# Interface mutations in a nanobody against an anti-sigma factor antagonist

The starting design is a 124-residue nanobody modelled against an anti-sigma factor antagonist from Paracoccus. Its CDR2 and adjoining framework lie along the target's N-terminal strand, while CDR3 reaches a neighbouring helix. Every structure and binding outcome described here is computed rather than measured.

Target sequence: MQLTLLLQPDGLTIRVDEKRLDAAIATAFKDRVRGLIARGGPHVTLDLGGVEFMDSSGLGAVIAIYKAMPPGRQLTLTGLTPNVERVFQLTRMHTVLTIRKTGDAPEPPGDPDPGQKRPEE

Starting nanobody: QVQLQESGGGLVQAGGSLRLSCAASGRTSSIHQMGWFRQAPGKEREFVATVFPRLNIIVYADFVKGRFTLSRDNAKNMVYLQMNSLKPEDTAVYYCGANDWRSDDINVNAIDYWGQGTQVTVSS

Numbering is sequential along each chain, with no antibody scheme applied. Binder N56, I58, Y60 and D62 pair their backbones with target L3, L5 and L7, as strands do in a β-sheet. Binder I57, V59 and I106 pack against target L5 or L7. At the helix, the backbone of binder L55 hydrogen-bonds to target R32, and binder D104 forms a salt bridge with target R39. All mutations are in the binder.

## CDR2 and the target's N-terminal strand

N56M replaces a CDR2 asparagine that rests against target Q2 and pairs with the backbone of L3. With N56M in place, the binder is predicted to outperform the starting design, and it becomes the best design so far. The pose shifts, and M56 keeps both contacts while also reaching target M1. Its longer, nonpolar side chain probably covers more of the target's N-terminus.

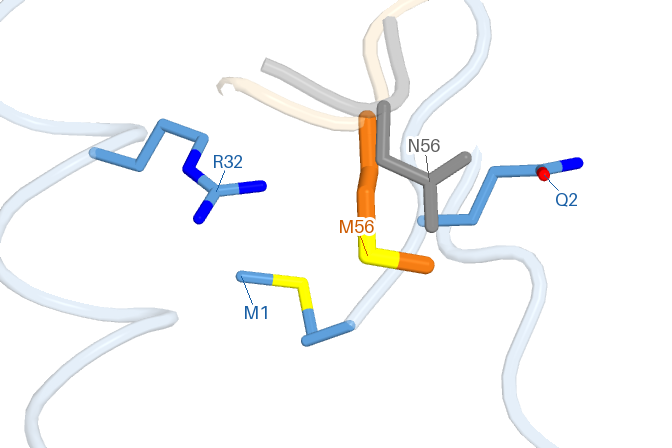
N56M beside target M1, Q2 and R32, with the old side chain gray, the new one orange and target residues blue. These views use one predicted model apiece and draw its polar contacts as dashes; the text goes by what most predictions agree on, which may be fewer bonds.

The next mutant combines L55V, V59L and D105L. Binder L55 bonds to target R32 through its backbone, V59 packs against target L5 and L7, and D105 grazes target R39. Given these mutations, the binder is expected to bind the target much worse. The mutated positions keep their contacts and V55 adds packing on R32, but the pose shifts and binder I106 trades target L7 for L36. The bulkier L59 may displace it, although no single mutation can be blamed.

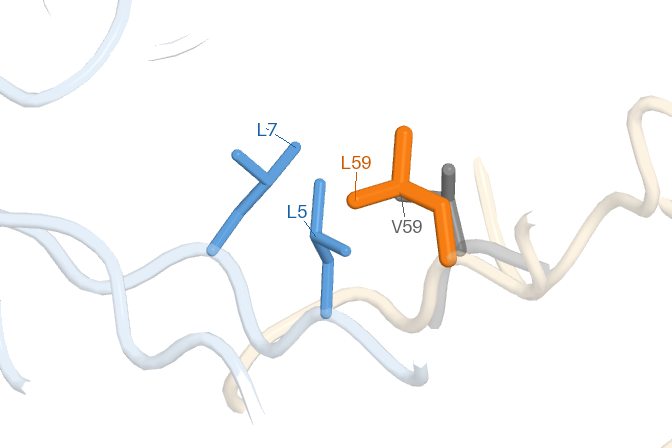
V59L with target L5 and L7.

I57R, I58Q and D105Y alter the isoleucine lying against target L5 and R32, its neighbour that pairs with L3 and L5, and the aspartate near R39. This binder is predicted to underperform the best design so far by a wide margin. It has no reliable bound pose, so its contacts are unknown. Arginine at 57 would plausibly fit poorly between a leucine and another positive charge.

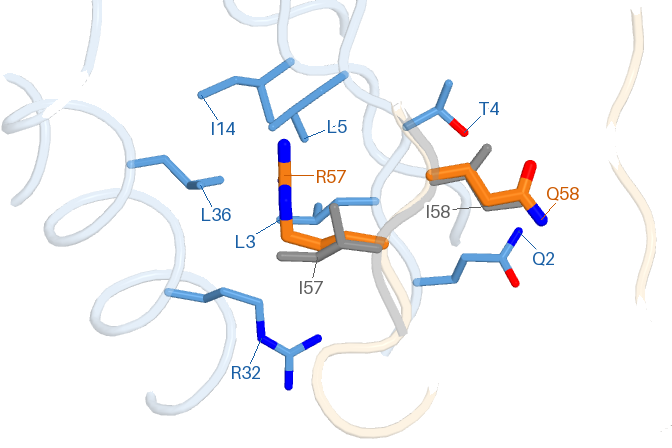
I57R and I58Q laid onto the earlier pose, near target L3, L5, R32 and L36.

M34I, I57L and I58T revisit the same two CDR2 positions and change a CDR1 methionine with no steady target contact. The variant is predicted to bind the target better, and all three mutations are carried forward. In a shifted pose, L57 packs against target L3 instead of L5 and R32, T58 preserves the backbone pairing, and I34 stays out of contact. Leucine may fit the hydrophobic surface better, and threonine favors strand conformations, but their contributions cannot be separated.

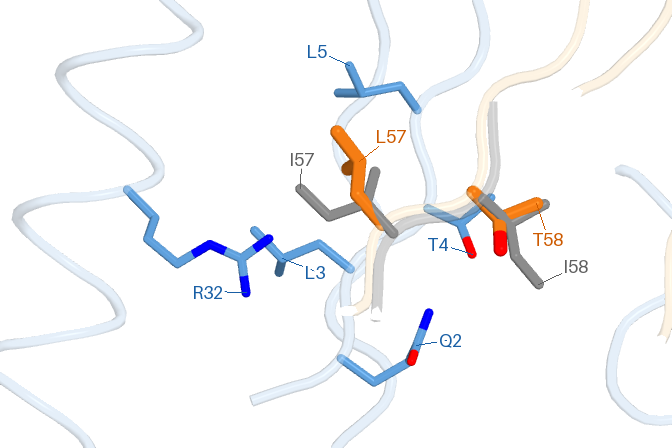
I57L and I58T near target L3, L5 and R32, with the old binder laid onto the new pose.

## CDR3 and CDR2 between strand and helix

S103D changes a CDR3 serine that makes no lasting contact with the target. For this variant, the interface is predicted to bind better, making it the best design so far. D103 also stays clear of the target, but binder I106 now packs against target R39. The aspartate may act indirectly, through the loop's shape or a long-range attraction to the arginine.

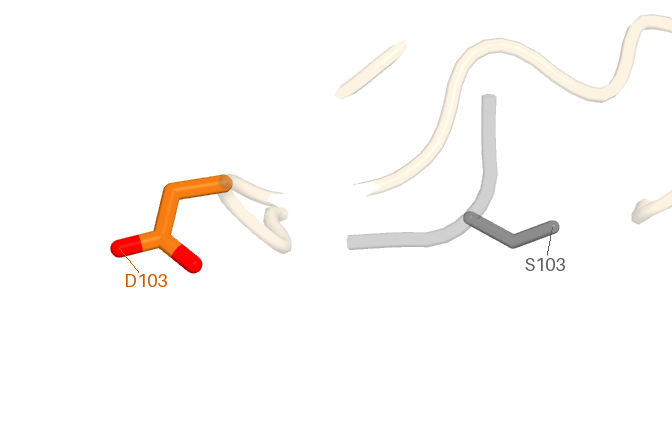
S103D, with the old binder laid onto the new pose and no target residue close enough to draw.

L57Y, V59F and N107L come next. Binder L57 now touches target L3 and L36, V59 sits against target L5 and L7, and N107 has no steady partner. With these mutations in place, the binder is expected to fall far short of the best design so far. No dependable pose emerges. Two aromatic rings may be too bulky for the space beside the paired strands.

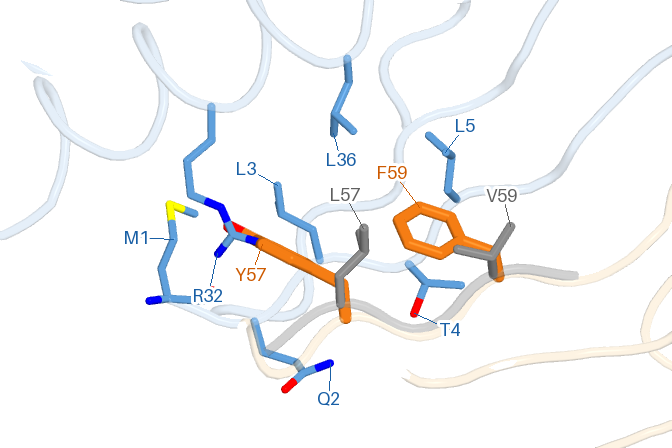
L57Y and V59F laid onto the earlier pose, near target L3, L5, R32 and L36.

R54S in CDR2, with V108P and N109S in CDR3, changes three residues that have no steady hold on the target. Given this set, the binder is predicted to bind worse. The replacements make no steady contacts either, but binder I106 loses its packing on target R39. Proline restricts the backbone and could reshape CDR3, though it is not tested alone.

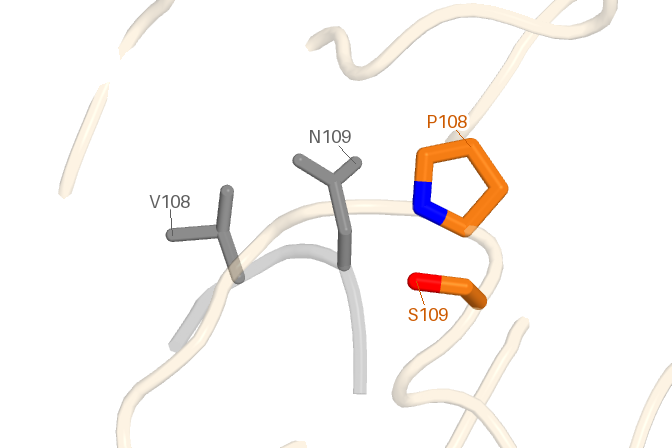
V108P and N109S, with the old binder laid onto the new pose and no target residue close enough to draw.

M56Q, V59W and I106D affect three contact sites. Binder M56 covers target M1 and Q2, V59 meets target L5 and L7, and I106 both packs against target R39 and hydrogen-bonds to it through the backbone. The mutant is predicted to underperform the best design so far badly, and it cannot be placed on the target with confidence. Aspartate could in principle pair with R39, but any such gain may be outweighed by lost nonpolar packing or tryptophan's bulk.

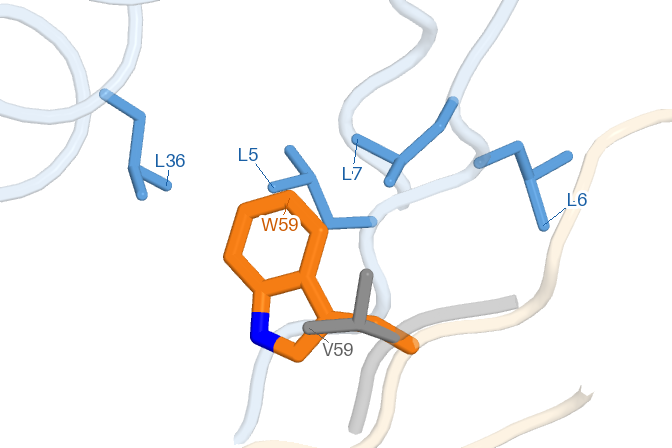
V59W laid onto the earlier pose, near target L5, L6, L7 and L36.

R102G removes a CDR3 side chain with no consistent target contact. The variant is expected to bind the target worse. G102 makes no steady contact either, but the pose shifts and binder I106 no longer packs against target R39. Glycine may loosen the loop that positions I106.

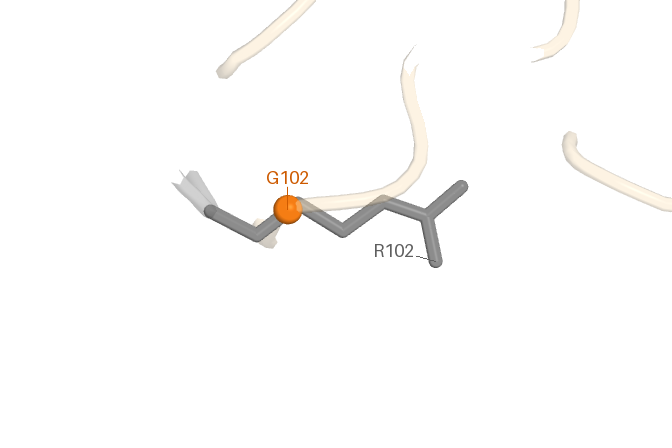
R102G, with the old binder laid onto the new pose and no target residue close enough to draw.

L55D, V59T and I106M change the binder residues that meet target R32, the L5 and L7 pair, and R39, respectively. For this variant, the modelled interface binds much worse, and no credible pose is found. Threonine is about the size of valine but would put a hydroxyl against two leucines, which is one possible cause among the three changes.

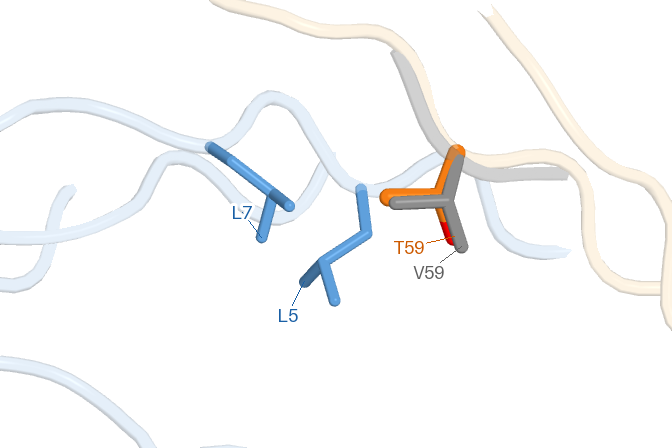
V59T laid onto the earlier pose, beside target L5 and L7.

I106V trims one carbon from the binder residue lying against target R39. With I106V in place, the binder is predicted to underperform the best design so far. V106 loses both the packing and the backbone hydrogen bond to R39, and only brushes target L7. Isoleucine's extra reach apparently helps seat the loop against the helix.

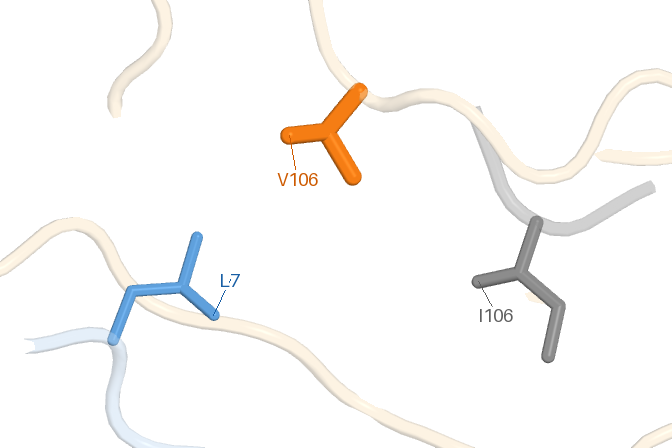
I106V near target L7, with the old binder laid onto the new pose.

## CDR2 near the target's N-terminus

M56G, L57I and I106V replace the binder side chains that touch target M1 and Q2, L3 and L36, and R39, respectively. Given these mutations, the binder is expected to bind much worse. G56 retains only the backbone pairing with L3, I57 packs against L5, R32 and L36, and V106 again loses R39. The predicted loss exceeds that of I106V alone, so the CDR2 changes probably add to it, perhaps by uncovering M1 and Q2.

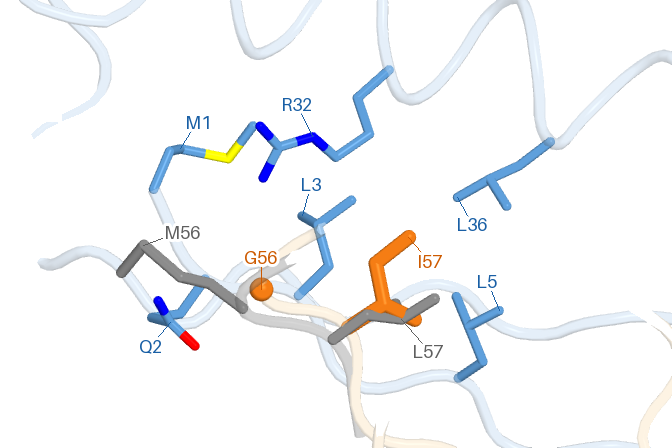
M56G and L57I with target M1, Q2, L3, L5, R32 and L36.

L55I, L57T and I106N alter the binder's contacts with target R32, with L3 and L36, and with R39. The mutant is expected to trail the best design so far by a large margin and has no trustworthy pose. Polar side chains at 57 and 106 plausibly weaken two nonpolar contacts at once.

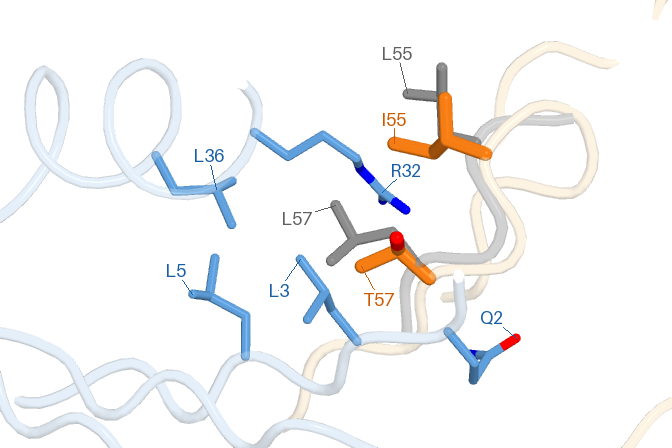
L55I and L57T laid onto the earlier pose, near target L3, L5, R32 and L36.

M56N restores the starting asparagine where methionine packs against target M1 and Q2 and hydrogen-bonds to Q2 through its backbone. The variant is predicted to bind the target far worse. N56 still touches Q2 and pairs with L3, but the M1 contact and the bond to Q2 disappear, as does binder I106's packing on target R39. Methionine may therefore steady the whole pose as well as cover the N-terminus.

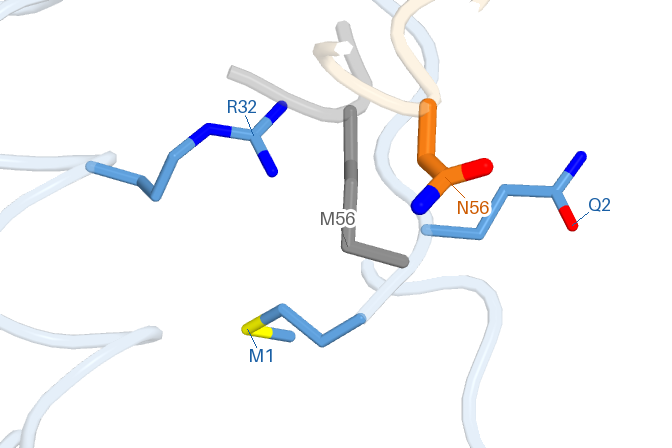
M56N beside target M1, Q2 and R32.

L57S replaces the binder leucine that spans target L3 and L36. For this variant, the interface is predicted to bind much worse, with no well-defined pose. Serine is probably too small and polar to bridge the leucines of strand and helix.

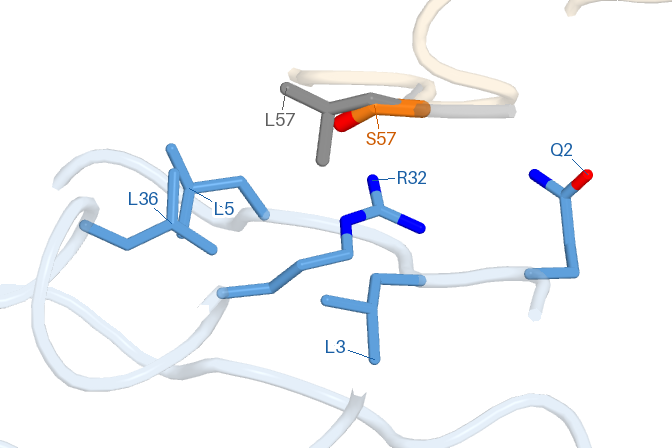
L57S laid onto the earlier pose, near target L3, L5, R32 and L36.

## The complete interface

The best design overall carries M34I, N56M, I57L, I58T and S103D. Its modelled interface is confident, and it is predicted to bind far better than the starting design.

Final nanobody: QVQLQESGGGLVQAGGSLRLSCAASGRTSSIHQIGWFRQAPGKEREFVATVFPRLMLTVYADFVKGRFTLSRDNAKNMVYLQMNSLKPEDTAVYYCGANDWRDDDINVNAIDYWGQGTQVTVSS

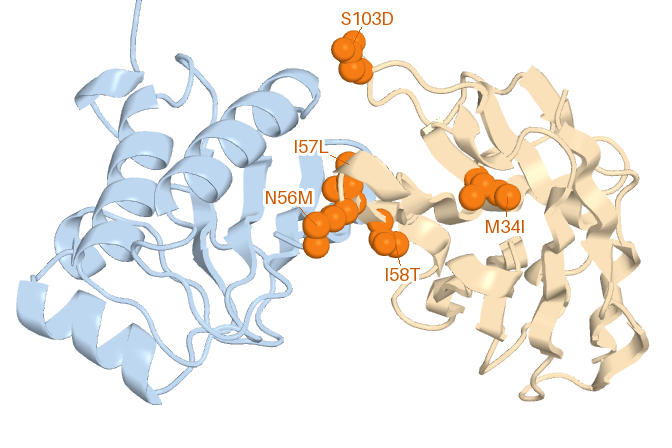
The final complex, with the target pale blue, the binder pale orange and side chains that differ from the start shown as orange spheres.

The predictions favor a binder that pairs its backbone with target L3, L5 and L7, here through positions 56, 58, 60 and 62. Around that pairing, they favor methionine at 56 to cover target M1 and Q2, and a medium-sized aliphatic residue such as leucine at 57 to bridge target L3 and L36. Binder V59 packs against target L5 and L7, supported by framework F47 on L7 and Y60 on T4 and L6. Every replacement of V59 fares much worse in prediction, though always alongside other mutations.

At the helix, the predictions favor keeping the backbone bond from binder L55 to target R32, and isoleucine at 106 against target R39. Binder R102 and D103 appear to support that contact indirectly, while the starting D104 salt bridge is absent from the final model. The changes to avoid are shorter side chains at 56 or 106, serine at 57 and glycine at 102. On weaker evidence from combined mutations, the predictions also disfavor aromatic or polar residues at 57 and 59, and proline at 108.